# A minibinder against an SDR family oxidoreductase

The binder covers a largely nonpolar surface made of a beta strand, the helices on either side of it and some nearby loops. That surface belongs to an SDR family NAD(P)-dependent oxidoreductase from Actinomycetes, and the sequence shown may be one domain of it. Every structure and effect here is a computed prediction, with no binding measured.

Target: MEAAAAHVEHEFGRLDLLINNAAISRDQERTPSRLPVADLRAVYETNVIGVVAVTNAMLPLLRRSEAGRVVNVSSGLGTFAFLADQESEWRQYATLLGYNSSKAALNAVTLIYAEELRDTPIKVYAVAPGFCATDLNGFIGTLTAGEGGEHVARQATLPDARTGVFLSEQGGTNPW

Starting binder, 67 residues: MIIILVLKDPDDPDVDRVLTFASDPDEPDDLVLVSEIRITPDGVTSSIADVNEEKLIEVIAKAFENS

Computed backbone of the complex, before any changes:
């Protein structure tokens, strides 16, 4: 990652927006107590630790922008509001231990960086692509992949960013 | 405007893709891919000229399609 940051510094000198969209799921086993720990580790390495590594590497370049942003692509499946909601129409996805818990951790990471950078022009916030029938192999959703991508791009490039929020694809904010 | 998008390669979870998009000051909404850096277990490679027509939305949408 530091080689990538050095390349961007050399070619462009600054960074205005970092979008952390790298994520994997290893929840083929949907019984949490049977999920291999190695799969959980791989999910956390990408969805949590990787985001921290990228953000730290790019932060010096973001500080050179007049209005830098870090946008973390998260999921409503990672909110404690969803995880605790026994009446959710999406309860069948409540047991994705690796994915859901990693997105909850990413939400915490988002808030922690937002707090560090609160006295700077840099905004740190989370976005959701919506409930897309995409990357989770038969994940039932109301959105196409194209619609999910449009939501992410729009939310990441809003003219007036707020720090420490989780933007909803439906407008407004999600609970954490 | 200079944007970095970080993705996983959909076919190889050991590969990170670091994509840079840029726009002219006169056309801030026209964000096009200007470079890609691939980070693999074996090293880092970059590509600049072959990718500067893809738009940010198109690349994000492809990332959601592959699972």
């Amino acid at each position: 990652m530091e080689a990538a940051a050095a390349h961007v510094e050399h070619e462009f000198g600054r960074l205005d927006l970092l979008i952390n969209n790298a994520a994997i799921s290893r929840d083929q086993e949907r019984t949490p107590s049977r999920l291999p720990v190695a799969d959980l580790r791989a999910v956390y390495e990408t969805n949590v630790i990787g985001v921290v590594a990228v953000t730290n590497a790019m932060l010096p370049l973001l500080r050179r922008s007049e209005a830098g942003r870090v946008v973390n692509v998260s999921s409503g499946l990672g909110t404690f509001a969803f995880l605790a909601d026994q009446e959710s129409e999406w309860r069948q996805y409540a047991t994705l231990l690796g994915y859901n818990s990693s997105k909850a951790a990413l939400n915490a990471v988002t808030l922690i960086y937002a707090e560090e950078l609160r006295d700077t022009p840099i905004k740190v916030y989370a976005v959701a692509p919506g409930f897309c029938a995409t990357d989770l192999n038969g994940f039932i959703g109301t959105l196409t992949a194209g619609e999910g991508g449009e939501h992410v791009a729009r939310q990441a490039t809003l003219p007036d960013a707020r720090t420490g929020v989780f933007l909803s694809e439906q407008g407004g904010t999600n609970p954490w | 405007m200079i944007i970095i998008l970080v993705l996983k390669d959909p076919d190889d979870p050991d590969v990170d893709r670091v994509l840079t998009f840029a726009s002219d000051p006169d056309e801030p909404d026209d964000l096009v891919l200007v470079s890609e850096i691939r980070i693999t277990p074996d090293g880092v490679t970059s590509s600049i000229a072959d990718v500067n027509e893809e738009k940010l939305i198109e690349v994000i949408a492809k990332a959601f399609e592959n699972s």

The binder's first strand pairs with the target's backbone from D16 to A22. Its helix lies against target A145 to A153, and its second and third strands meet target M1 to F12. All swaps are in the binder. Each variant is built on, and compared with, the template, meaning the best design so far.

## The first strand and the helix

Q: Binder L5, in the first strand, rests against target I19. What does L to S at position 5 do?

A: It is predicted to diminish binding greatly, and no reliable bound arrangement emerges. Serine is small and polar, so it probably cannot cover I19 as leucine does.

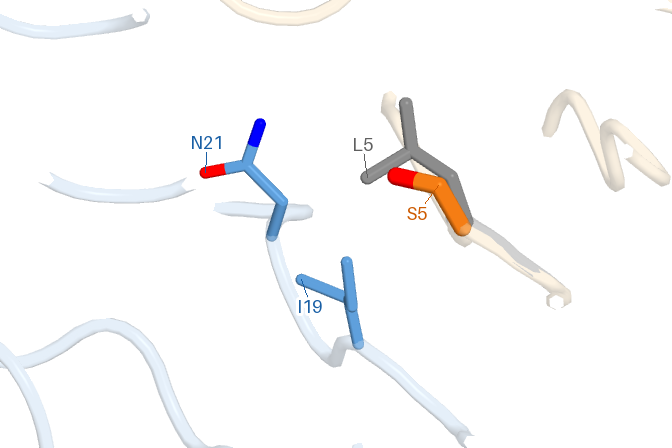
L to S at position 5 near target I19 and N21, with the old side chain gray, the new one orange and target residues blue. The close-ups each come from a single predicted structure, whose polar contacts are dashed; the text follows the consensus of the predictions, so the two can differ.

Q: Further along, binder L7 leans on target N21. How does L to Q at position 7 fare?

A: Predicted affinity is essentially unchanged, and the template stays. Glutamine keeps the contact and adds a hydrogen bond to N21. The two amides suit each other, but that bond may only repay the cost of shedding water.

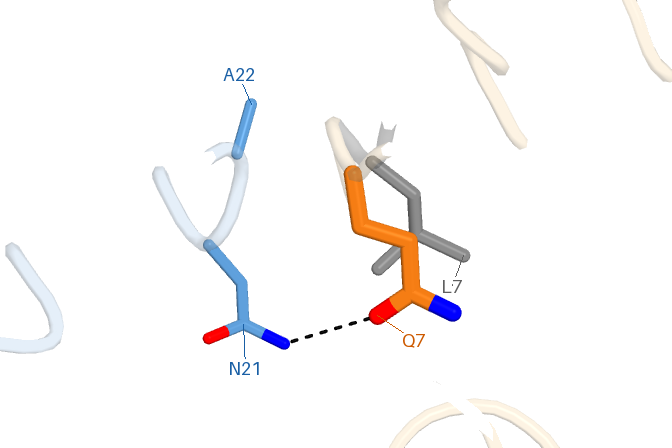
L to Q at position 7, beside target N21 and A22.

Q: What about L to R at position 7, next to target N21, with S to G at position 67, where the binder's terminal serine grazes target T134, D135 and L136?

A: The predicted effect is strongly negative. Arginine only brushes target N21 and A22, glycine just reaches target L136, and binder E65 loses target A145. Looser contact at either site could contribute, and the swaps cannot be separated.

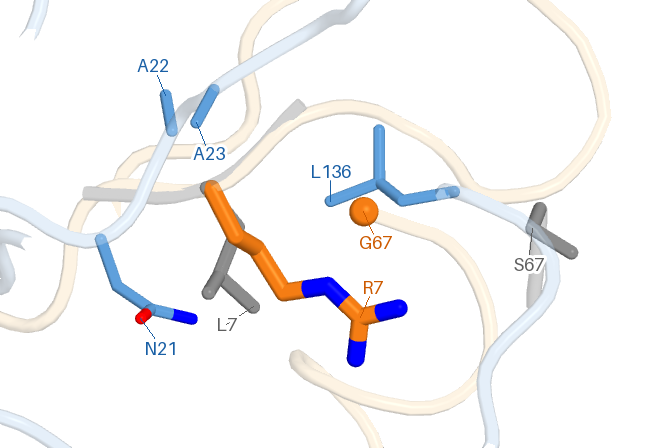
L to R at position 7 and S to G at position 67, with the old binder overlaid on the new pose near target N21, A22, A23 and L136.

Q: In the helix, binder A61 lightly touches target A145, G146 and G149. What follows from A to N at position 61?

A: Predicted affinity decreases. Asparagine presses against target G146 and hydrogen-bonds to the backbone of target E150. Glycines let helices approach closely, so a larger polar group may fit poorly here despite its new bond.

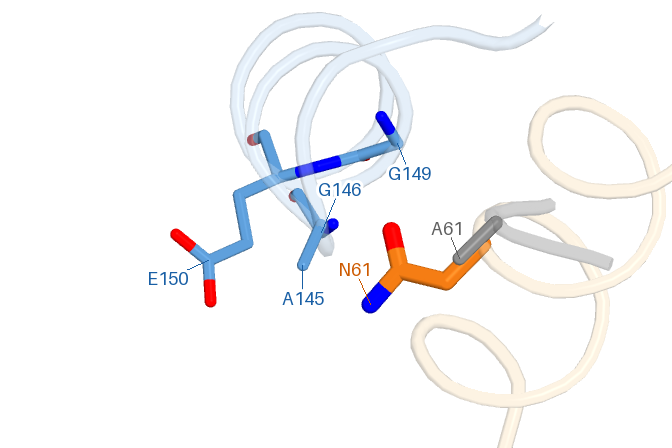
A to N at position 61, facing target A145, G146, G149 and E150.

Q: One turn earlier, binder I57 contacts target G149, E150 and A153. What happens with I to P at position 57?

A: This swap is predicted to boost binding, and the variant becomes the template. Proline keeps E150 and A153, while binder L56 gains A153. Binder L7 loosens from target N21, and binder F64 from target A145 and G149. Proline is often tolerated near the start of a helix, and its compact ring may let this one settle differently.

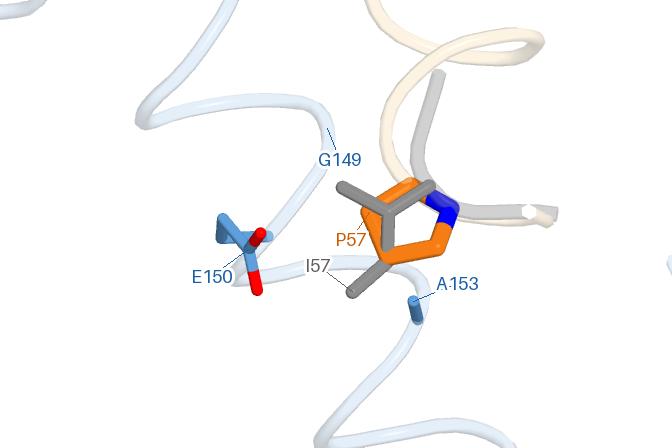
I to P at position 57, with target G149, E150 and A153.

## Along the paired strand

Q: Binder M1 sits at the fringe of target R14 and D16. What does M to L at position 1 do?

A: Predicted affinity decreases sharply. Leucine lies against target D16, and binder K8 loses target I24, though contacts form elsewhere. A branched nonpolar group may suit this charged spot less well than flexible methionine, but the contacts do not explain so large a drop.

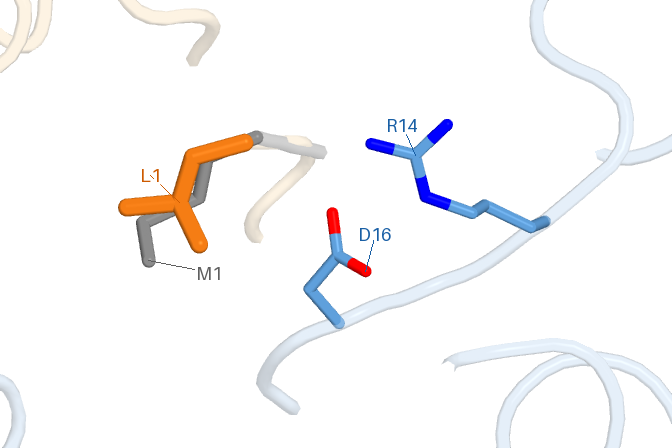
M to L at position 1, near target R14 and D16.

Q: Binder V6 touches target V54 and makes backbone hydrogen bonds with target I19, N21 and A22, while binder A61 now rests on target A145. How does V to L at position 6 fare with A to N at position 61?

A: The pair is predicted to diminish binding markedly. Leucine retains those contacts and adds side-chain contact with A22. Asparagine bonds to the backbone of target G146 and G149, while binder K8 loses target I24 and binder E65 loses A145. Asparagine was already unfavorable alone. Leucine may add crowding, but its share is unknown.

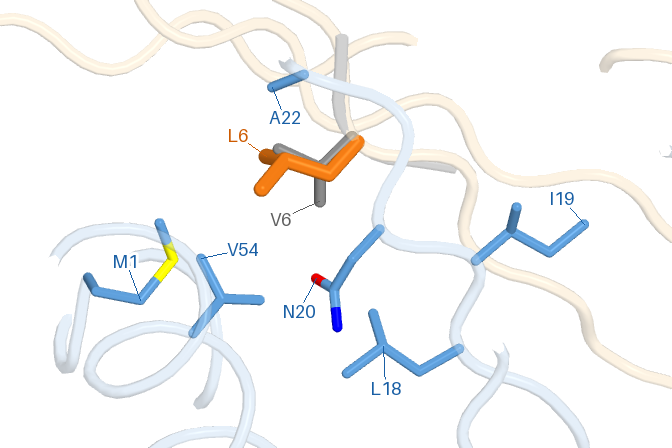
V to L at position 6, among target L18, I19, N20, A22 and V54.

Q: Binder L5 covers target I19, and binder I39, in the third strand, meets target M1. What comes of L to Q at position 5 plus I to V at position 39?

A: The predicted effect is negative. Glutamine still reaches I19 and hydrogen-bonds to target N21, and valine keeps M1. Binder K8 loses target A22 and I24, and binder V18 loses target A4. Given the serine result, polarity at position 5 is a plausible cause, though not an isolated one.

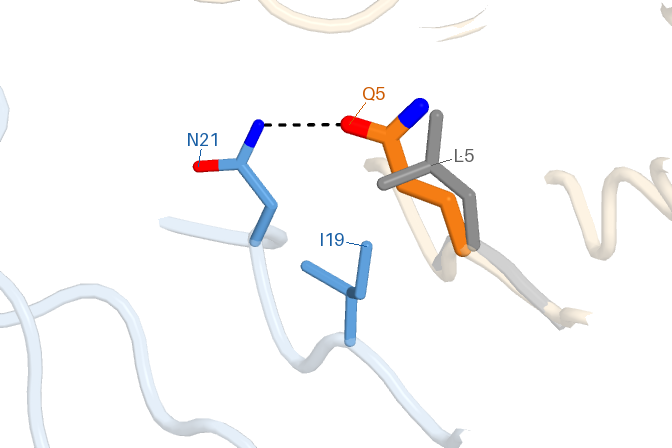
L to Q at position 5, beside target I19 and N21.

Q: Binder L7 now only skims target N21 and A22, and binder T45, in the fourth strand, has no lasting target contact. What about L to Q at position 7 with T to I at position 45?

A: Predicted affinity increases, and both swaps enter the template. Glutamine lies against N21 and hydrogen-bonds to it, and binder F64 regains target A145. Isoleucine stays clear of the target but might steady the binder's sheet. Glutamine alone was neutral on the earlier template, so the gain could reflect either swap or both.

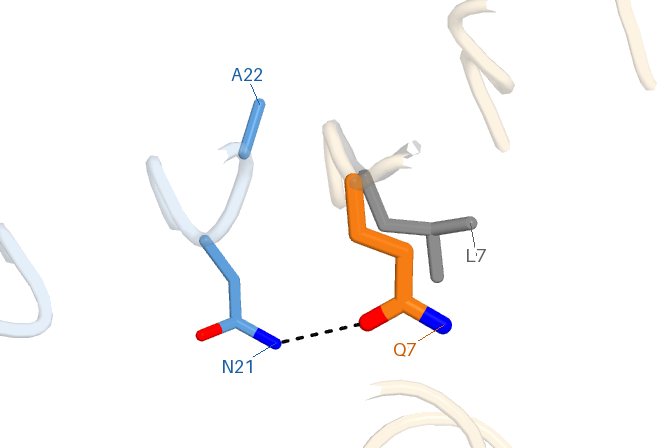
L to Q at position 7, shown with target N21 and A22.

Q: Binder Q7 bonds to target N21, while binder V59, in the helix, makes no consistent target contact. What does Q to R at position 7 do alongside V to A at position 59?

A: The predicted effect is neutral, so the template stands. Arginine gives up the bond and merely grazes target N21 and A22. Alanine comes just within reach of N21, binder L5 touches it, and the backbone of binder I60 bonds to it. These contacts may compensate. Evidently arginine can be tolerated here, at least with this partner.

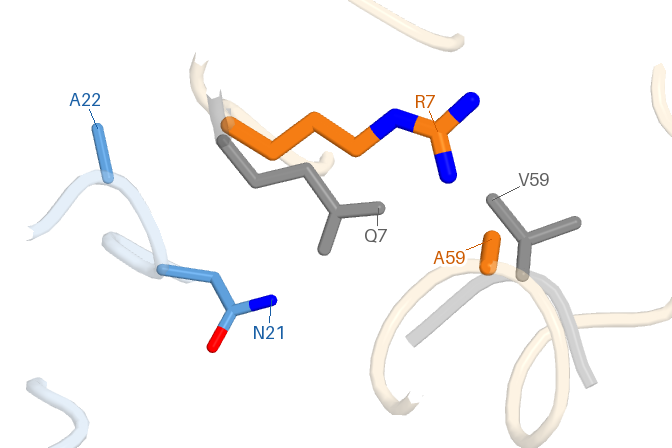
Q to R at position 7 and V to A at position 59, near target N21 and A22.

## The wider sheet and the helix face

Q: Binder I48, in the fourth strand, has no regular contact with the target. What happens with I to T at position 48?

A: Predicted affinity decreases steeply. Threonine makes no lasting contact either, yet the binder docks differently. Direct contacts cannot explain this, and isoleucine may be supporting the binder's own fold.

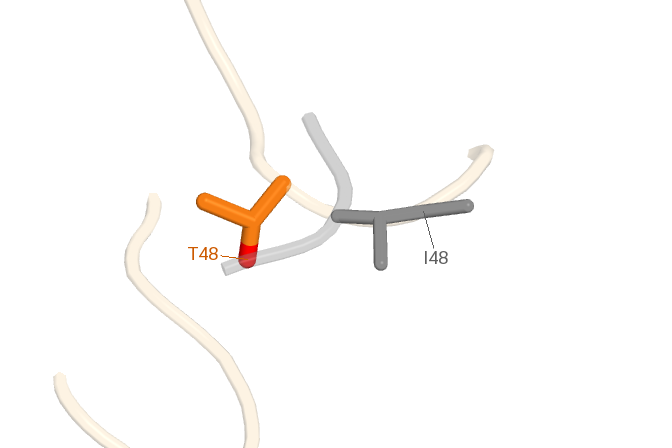
I to T at position 48, with the old binder overlaid on the new pose and no target residue close enough to draw.

Q: Binder I3 lies on target L17 and I19, and binder P57 on target E150 and A153. How does I to M at position 3 fare with P to L at position 57?

A: Together they are predicted to diminish binding severely, leaving the binder's placement uncertain. Methionine lacks the beta branching that favors strands, and leucine replaces a proline that had helped. Either could be responsible.

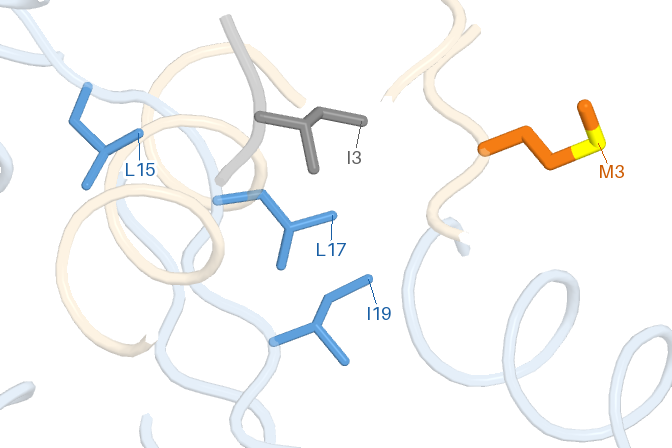
I to M at position 3, with the variant overlaid on the earlier pose near target L15, L17 and I19.

Q: Binder I60 nestles against target G149, V152 and A153, and binder S67 skims target T134 to L136. What follows from I to D at position 60 with S to T at position 67?

A: The predicted effect is heavily negative. The binder shifts, aspartate only brushes target N21, and threonine has no stable contact. Binder I3 and L56 lose target I19, and binder Q7 loses its bond to N21. A charge on this nonpolar patch is the likelier cause, although neither swap is tested alone.

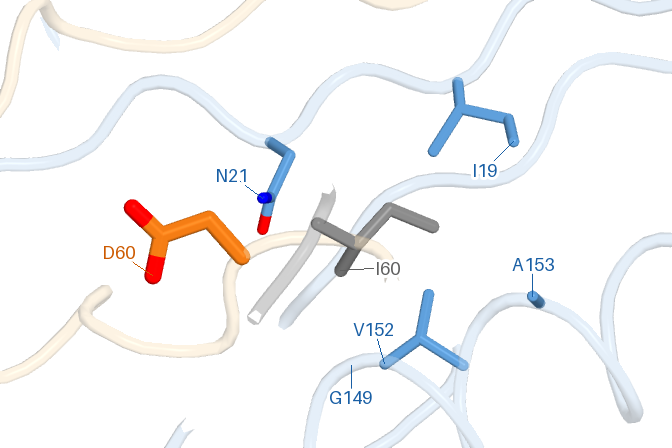
I to D at position 60, with target I19, N21, G149, V152 and A153.

Q: Binder L5 contacts target I19, and binder A61 sits lightly by target A145, G146 and G149. What about L to P at position 5 plus A to S at position 61?

A: Predicted affinity decreases drastically, and no dependable complex is found. Proline lacks a backbone NH and probably disrupts the strand, besides removing leucine's cover of I19. Serine's part is unknown.

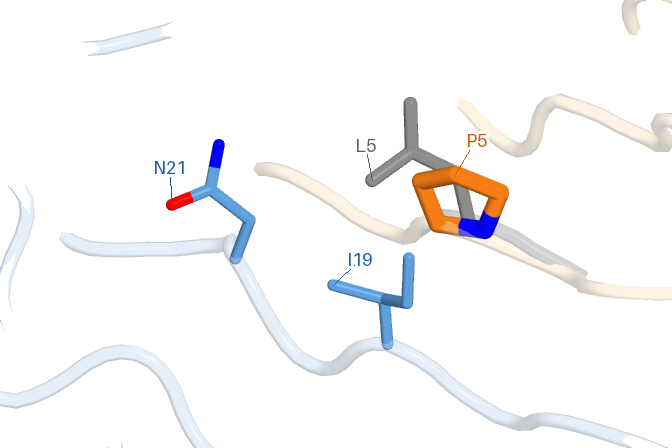
L to P at position 5, with the variant overlaid on the earlier pose near target I19 and N21.

Q: Binder I3 touches target L17 and I19, and binder I39 touches target M1. What does I to V at position 3 do with I to V at position 39?

A: The pair is predicted to boost binding, and both swaps join the template. Binder V3 keeps L17 and I19, while binder V39 only grazes target M1 and A4. Binder V44 gains target A3, and binder V18 loses A4. Valine preserves beta branching with less bulk, which may ease the fit, but neither swap can take sole credit.

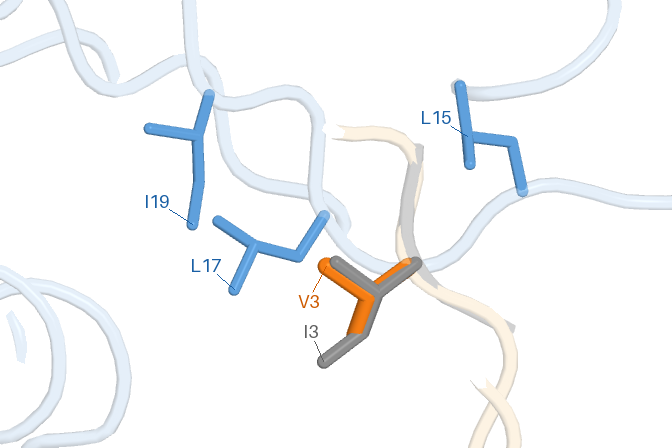
I to V at position 3, beside target L15, L17 and I19.

## The whole interface

The best design carries V3, Q7, V39, I45 and P57. Its interface is modelled with confidence, and its predicted binding is far better than the starting binder's.

Final binder: MIVILVQKDPDDPDVDRVLTFASDPDEPDDLVLVSEIRVTPDGVISSIADVNEEKLPEVIAKAFENS

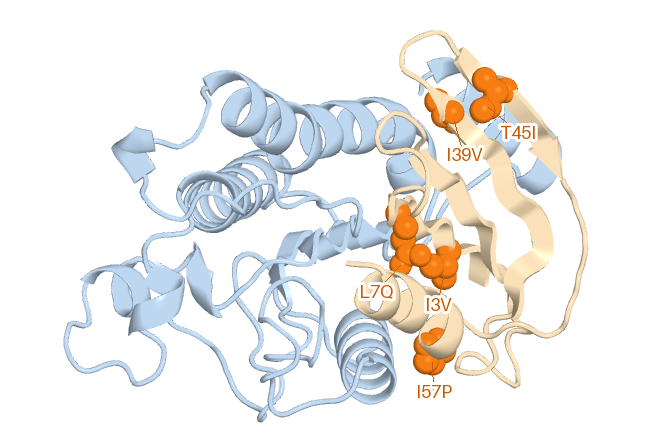
The final complex, with the target pale blue, the binder pale orange and the changed side chains as orange spheres.

The predictions favor an unbroken first strand whose binder residues I2, I4 and V6 pair with the target's backbone and cover target F12, V8, M58 and V54. Target L17 and I19 call for nonpolar partners, here valine at position 3 and leucine at 5. Methionine is preferred to leucine at position 1. Position 7 is more permissive, with glutamine able to bond to target N21.

Against the target helix from A145 to A153, the predictions favor proline at binder position 57, a small alanine at 61, and the nonpolar side chains of L56, I60 and F64. Binder I48 is worth keeping although it does not touch the target.

They argue against polar residues or proline at position 5, asparagine at 61 and probably a charge at 60. An extra hydrogen bond alone is no assurance of higher predicted affinity on this surface.